# A minibinder for 2-oxo-4-hydroxy-4-carboxy-5-ureidoimidazoline decarboxylase

Our target was 2-oxo-4-hydroxy-4-carboxy-5-ureidoimidazoline decarboxylase from Nesterenkonia.

Target sequence: MRLTEFNAASPEELKELLDACVPIPAWRAALLARRPYAHVEQLTQVATEIAQDWTDLEVDAALAHHPRIGEKVQGETREAQASRREQGSLSQDEAAQQEWISANRAYEDRFDRIFLIRAAGRTPAQMMTQLQLRLQNTPEEEARIRRGQLAEIAVGRLEHSVS

Starting binder: MIRLEILGEFRTFDDAVEYMRENYPPEADEIHLYPYSDEDAEDFEPGSLKLLYRYDEDGRLEFVVARAREER

Folding the sequences together gives this model.
Amino acid sequence: MRLTEFNAASPEELKELLDACVPIPAWRAALLARRPYAHVEQLTQVATEIAQDWTDLEVDAALAHHPRIGEKVQGETREAQASRREQGSLSQDEAAQQEWISANRAYEDRFDRIFLIRAAGRTPAQMMTQLQLRLQNTPEEEARIRRGQLAEIAVGRLEHSVS
Amino acid sequence: MIRLEILGEFRTFDDAVEYMRENYPPEADEIHLYPYSDEDAEDFEPGSLKLLYRYDEDGRLEFVVARAREER
Repeated sequence: MRLTEFNAASPEELKELLDACVPIPAWRAALLARRPYAHVEQLTQVATEIAQDWTDLEVDAALAHHPRIGEKVQGETREAQASRREQGSLSQDEAAQQEWISANRAYEDRFDRIFLIRAAGRTPAQMMTQLQLRLQNTPEEEARIRRGQLAEIAVGRLEHSVS
Repeated sequence: MIRLEILGEFRTFDDAVEYMRENYPPEADEIHLYPYSDEDAEDFEPGSLKLLYRYDEDGRLEFVVARAREER
């Protein structure tokens, strides 16, 4: 969509586009209230500024589309136990792939939320490094980082959609 | 009914991510790893791209890239 079209469109016309960036009604409303934008850089800067004020409730509600799949059980699941037992003689490559499962489950167990990271510009090795580092964060620190990652994802999608 | 339309199956996380980036670049910006479950797929947003894991017939881990689709 051209920026001139974005500035002129009705809120109803833009709802789907902006919800595809991130489904946060307050962010959409504040973005539309500040129209018109002179250039895309101004739009993305304002979008970033608004995102800094997102509450934990708003971030959690937006991430509700990423449900925790498979009921979490205290400790290891039966599937994880069976897999580890069967894979006790795995090669290094096989063990590295299992680490993705184990690390994601550890994150969800600690923070009661999915791991969220903006993947653009990061290798899988860099993503694993961040997952392991963030496992050591306090819940408050991690909530702040999670908001920042969601903001980067949303603004990147907006920049992709408006030119 | 939401079902998973499998787009690719991979031995490694890296290969699955590379596939997503080559074929679905805007959607590959957000990656989360889910256990594969047709039952739990009902909770996904229709049209969303998902990276999942499961164990194949031989008990080996595989990564699946799929799209959540409304019925059919």

None of these binders was made or tested, and every structure and binding effect is a prediction.

## The binder's central loop and neighboring strands

The first mutant paired R11Y with F63L, and predicted binding was weaker. Binder Phe63, on the third strand, had rested against target Gln97, which binder Arg11 only grazed from a loop. The model could not place the mutant reliably. Leucine may have covered Gln97 less well than the ring did, but we cannot separate the two substitutions, and neither was kept.

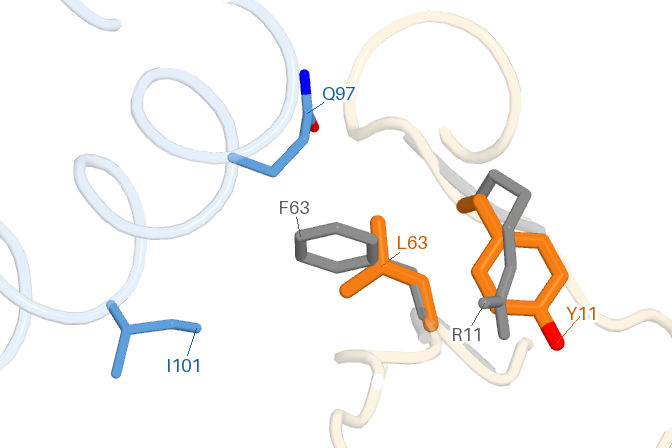
F63L and R11Y near target Gln97 and Ile101, with the mutant overlaid on the earlier pose, old side chains in gray, new ones in orange and target residues in blue. Each close-up shows one of several predicted models, with close polar atoms joined by dashes; some don't hold up in repeat predictions, and the text doesn't count them.

Next came E30M, in the binder's long central loop, and a large predicted gain. Glutamate had lain against target Leu116 and Ile153 while forming a salt bridge with Arg157. Methionine gave up the bridge and kept both hydrophobic neighbors, which suggests that this greasy patch suited a nonpolar side chain better than a charge. Elsewhere, binder Tyr36 gained a backbone hydrogen bond with target Gln74, and binder Tyr53 reached target Val73. This became the working design.

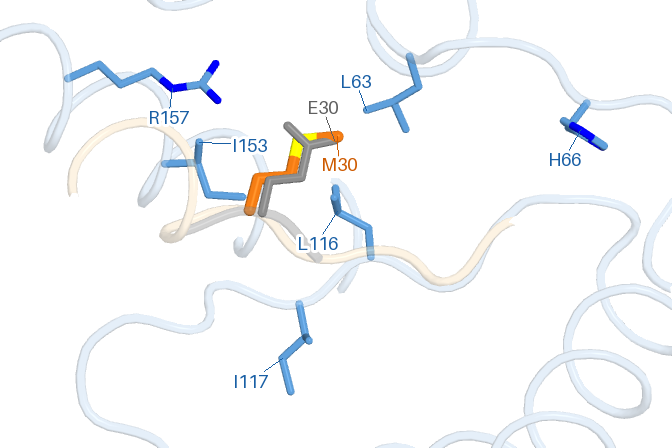
E30M among target Leu63, Leu116, Ile153 and Arg157.

With E39S and Y53W together, predicted binding hardly moved. Binder Glu39, on the second helix, had only brushed target Lys72, and serine found no lasting partner. On the second strand, tryptophan kept the tyrosine's contact with target Ile101 but lost Ile69, Val73 and a hydrogen bond to the Gly70 backbone. The contacts don't explain why those losses cost so little. The working design stayed as it was.

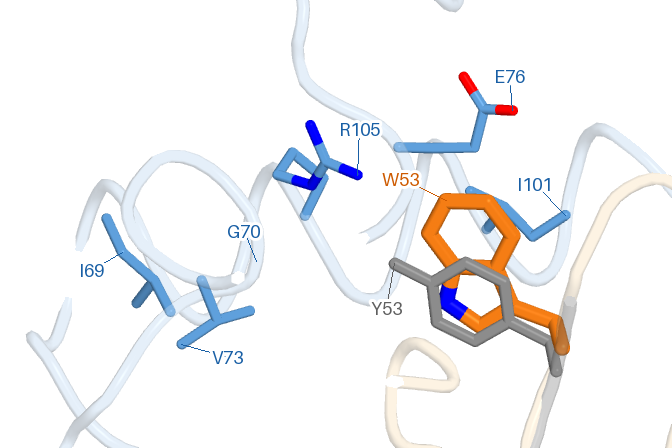
Y53W with target Ile69, Gly70, Val73 and Ile101.

The mutant carrying Y34R and L61E was less likely to bind, by the model. In the central loop, arginine traded the tyrosine's contact with target His66 for Ile69 and Ile114. On the third strand, glutamate kept the leucine's neighbors, target Gln97, Gln98 and Ile101, and added a salt bridge to Arg84. However, the binder lost hydrogen bonds to the target backbone at Phe115 and Gly70. Both substitutions put a charge beside isoleucine, so either could have been costly, and both were dropped.

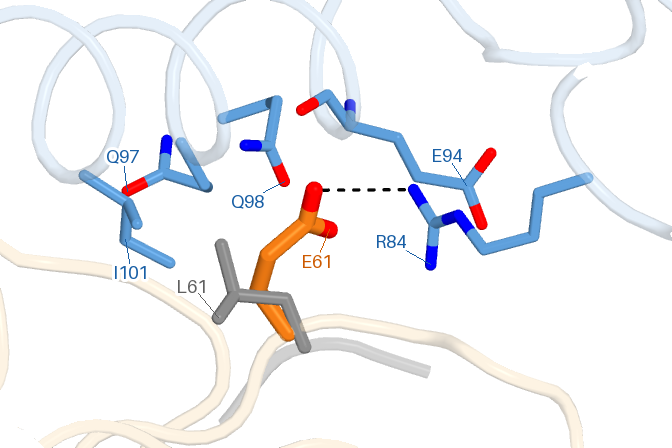
L61E beside target Arg84, Gln97, Gln98 and Ile101.

P35E, in the central loop, brought a predicted loss. Proline had sat against target Ile69, whereas glutamate formed a salt bridge with target Arg105. Now notice what happened next door: binder Tyr36 lost its hold on target Gln74, including the backbone hydrogen bond. Proline restricts the backbone, so it may have been shaping the loop for that pairing. It stayed in the working design.

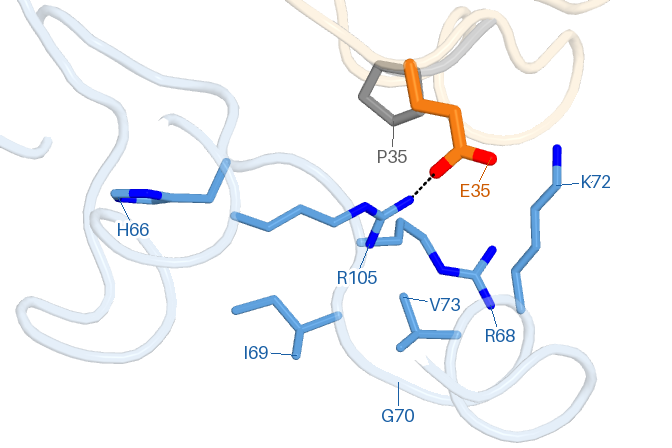
P35E with target Ile69, Val73 and Arg105.

## Along the target's loops

With R21D, on the binder's first helix, predicted binding was far weaker. Arginine had donated hydrogen bonds to the backbone of target Ala119 and Arg122. Aspartate is much shorter and has no comparable donor for a backbone carbonyl, so the substitution probably removed an anchor. The mutant had no dependable placement in which to check that idea, and Arg21 was retained.

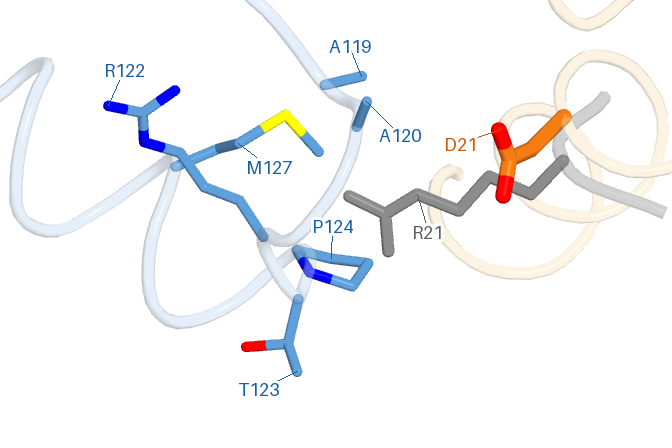
R21D near target Ala119, Ala120, Arg122 and Pro124.

Back in the central loop, Y36E made the design less likely to bind, by the model. Tyrosine had leaned on target Gln74 and paired with its backbone, while glutamate made no persistent contact. Binder Arg54 also lost its hydrogen bond to that glutamine. Glutamate has the same backbone groups as tyrosine, so the ring's packing may have been what held them in position. This mutant was set aside.

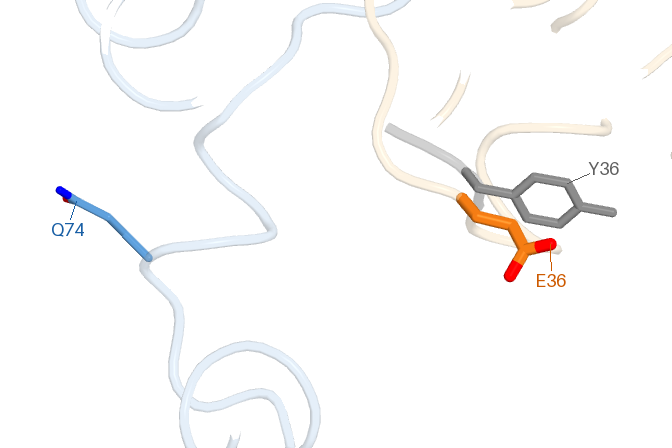
Y36E and target Gln74.

I31V left predicted binding essentially unchanged. Like isoleucine at this loop position, valine lay against target Ala119, and it also reached Met127, although the binder lost contacts with target Gly70 and Arg84 elsewhere. Either branched hydrophobic side chain seemed adequate here, and the working design kept isoleucine.

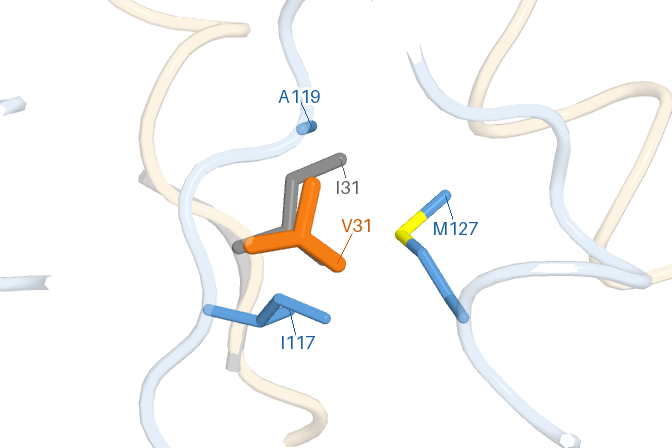
I31V beside target Ile117, Ala119 and Met127.

R60P, on the third strand, gave neither a predicted gain nor a loss. Arginine had made only glancing contact with target Glu94, and proline made none that lasted. The binder did shift: its Phe13 reached target Met127, and its Arg11 took over from Phe13 in making a backbone hydrogen bond to target Gln97. Those exchanges may have balanced out, and the substitution was not adopted.

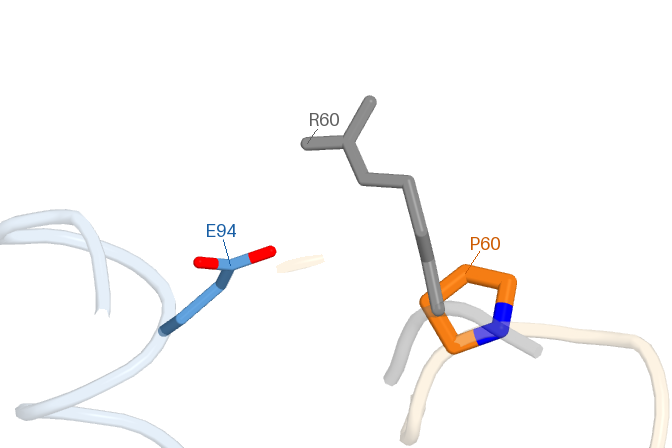
R60P and target Glu94.

## Along the length of the central loop

Combining E9T with P26E strengthened predicted binding. Position 9, on the binder's first strand, had no regular target partner before or after. At loop position 26, proline had touched target His160, and glutamate let it go. Binder Pro35 also left target Ile69, but binder Asp29 gained a salt bridge with target Arg157. Perhaps the loop settled differently without Pro26, though neither substitution was tried alone. Both joined E30M in the working design.

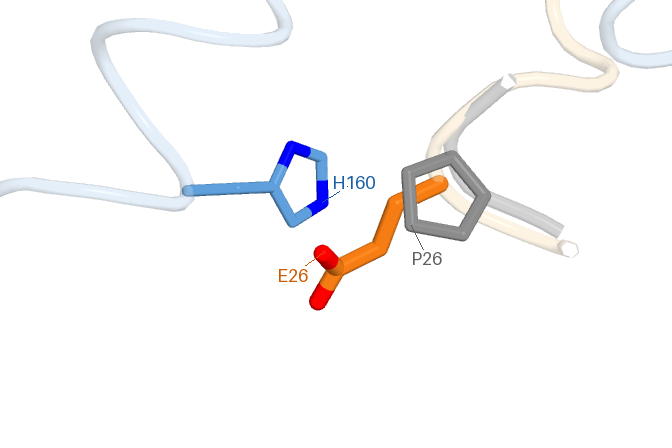
P26E and target His160.

P35E was then tried on this new background, and the result was a predicted loss. Here proline had been resting on target Val73, and glutamate ended up near target Glu79, a like charge. Once more, binder Tyr36 came away from target Gln74. So glutamate fared poorly beside both a positive and a negative neighbor, which points to loop shape as the likelier common cause. Proline was kept.

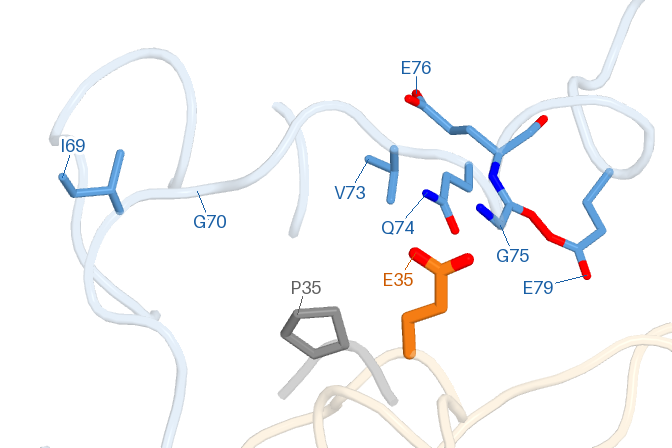
P35E near target Val73, Gln74 and Glu79.

H32M made the design more likely to bind, by the model. Histidine had contacted target Ile114, and methionine extended that to Leu63 and Leu116. Its loop neighbors gained too, with binder Met30, Leu33 and Tyr34 reaching target Leu63, Asn104 and Ile114, respectively, although binder Pro35 lost target Val73. As at binder position 30, a flexible nonpolar chain seemed to fit this hydrophobic surface better than a polar one. H32M was carried forward.

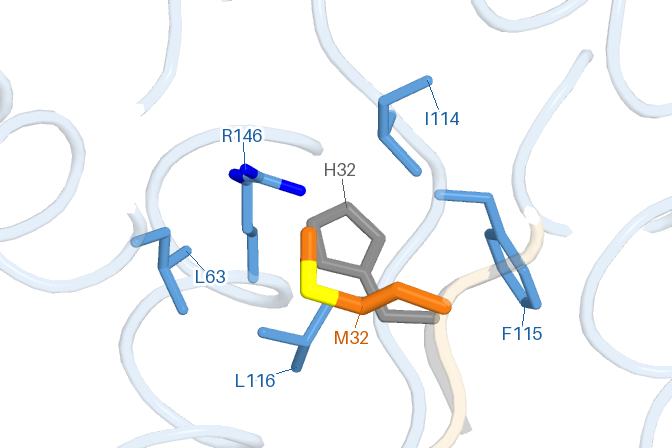
H32M among target Leu63, Ile114, Phe115 and Leu116.

## The binder's second helix and the interface rim

For D40E, on the second helix, predicted binding stayed about level. Aspartate had hydrogen-bonded to the backbone of target Gly70, while the longer glutamate merely skimmed His66 and Arg68. That bond apparently contributed little on balance, perhaps because water could replace it. The working design kept Asp40.

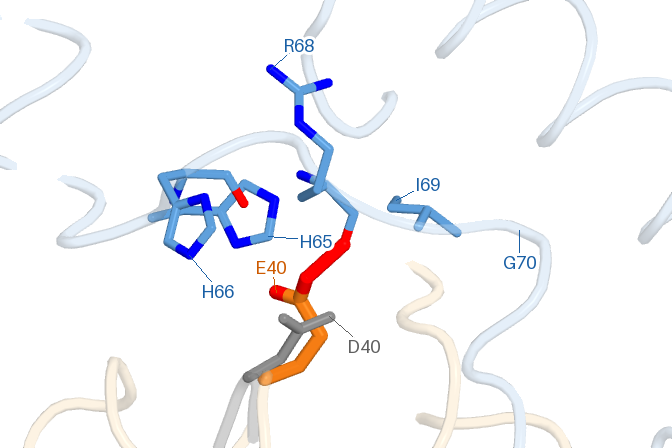
D40E with target His66, Arg68 and Gly70.

On the same helix, E39G and D43L together made no appreciable difference to predicted binding. Glycine gave up the salt bridge that binder Glu39 had by now formed with target Lys72. Leucine kept the aspartate's contact with target His66 and added Ile69, which binder Tyr34 and Phe44 also reached. Extra nonpolar contact may have offset the lost bridge, but neither substitution went forward.

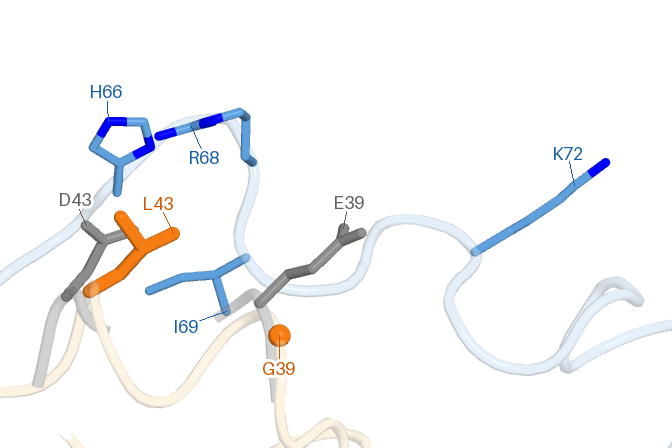
D43L and E39G near target His66, Arg68, Ile69 and Lys72.

The mutant with T12D and R60E was about as likely to bind as the working design, by the model. At binder loop position 12, aspartate lay against target Gln97 just as threonine had. Binder Arg60 had by this stage formed a salt bridge with target Glu94, and reversing its charge left only a faint contact with target Glu86. As with R60P, the arginine appeared dispensable. The working design did not change.

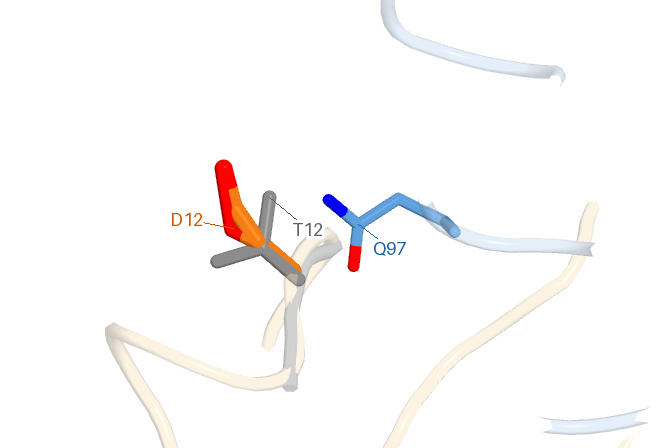
T12D beside target Gln97.

E26Q was neutral for predicted binding. Glutamate and glutamine both only grazed target Arg157, and binder Arg54 lost its hydrogen bond to target Gln74 at no evident cost. This suggests that the earlier predicted gain from E9T and P26E did not require a negative charge at binder position 26. Glutamate remained.

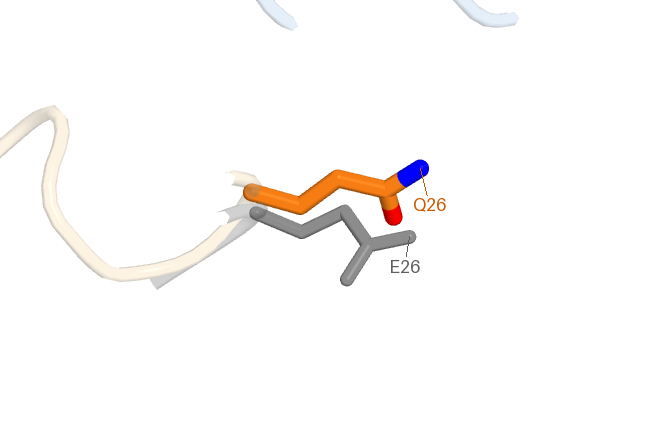
E26Q, with no target residue near enough to be drawn.

## The interface as a whole

The best design carried E9T, P26E, E30M and H32M. Its predicted binding was far stronger than that of the starting binder, and its interface was modelled with confidence.

Final binder: MIRLEILGTFRTFDDAVEYMRENYPEEADMIMLYPYSDEDAEDFEPGSLKLLYRYDEDGRLEFVVARAREER

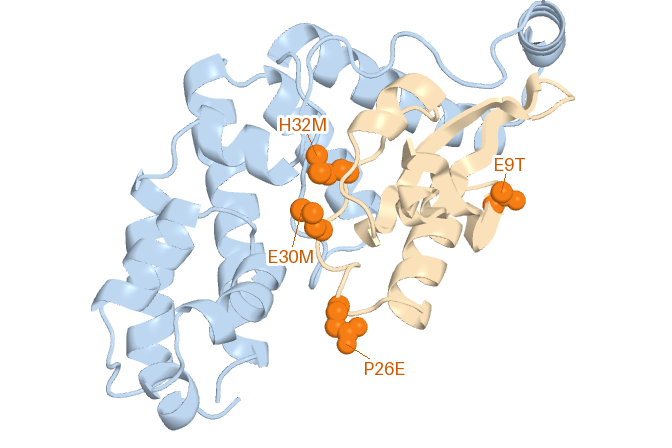
The whole final complex, with the target in pale blue, the binder in pale orange and side chains that differ from the start as orange spheres.

So what did this target want from a binder? Above all, the predictions favored flexible nonpolar side chains at binder positions 30 and 32, where methionines covered target Leu63, Ile114, Leu116 and Ile153. Between them, either isoleucine or valine served against target Ala119.

They also favored a long hydrogen-bond donor, arginine, at binder position 21, facing the target backbone at Ala119 and Arg122. Farther along, they preferred a rigid Pro35 and an aromatic Tyr36 where the binder paired with target Gln74. Binder Phe13, Tyr53, Leu61 and Phe63 supplied bulky side chains along the target helix bearing Gln97, Trp100 and Ile101, though none was varied on its own. Binder positions 39, 40, 43 and 60 looked more forgiving.

The things to avoid, by the model, were acidic side chains at binder positions 21, 30, 35 and 36, along with the pairs R11Y with F63L and Y34R with L61E. Salt bridges alone were a poor guide, since new ones appeared in predicted losses and one vanished in the largest predicted gain. The predictions favored covering the hydrophobic patch while keeping the hydrogen bonds to the target backbone at Gln74, Ala119 and Arg122.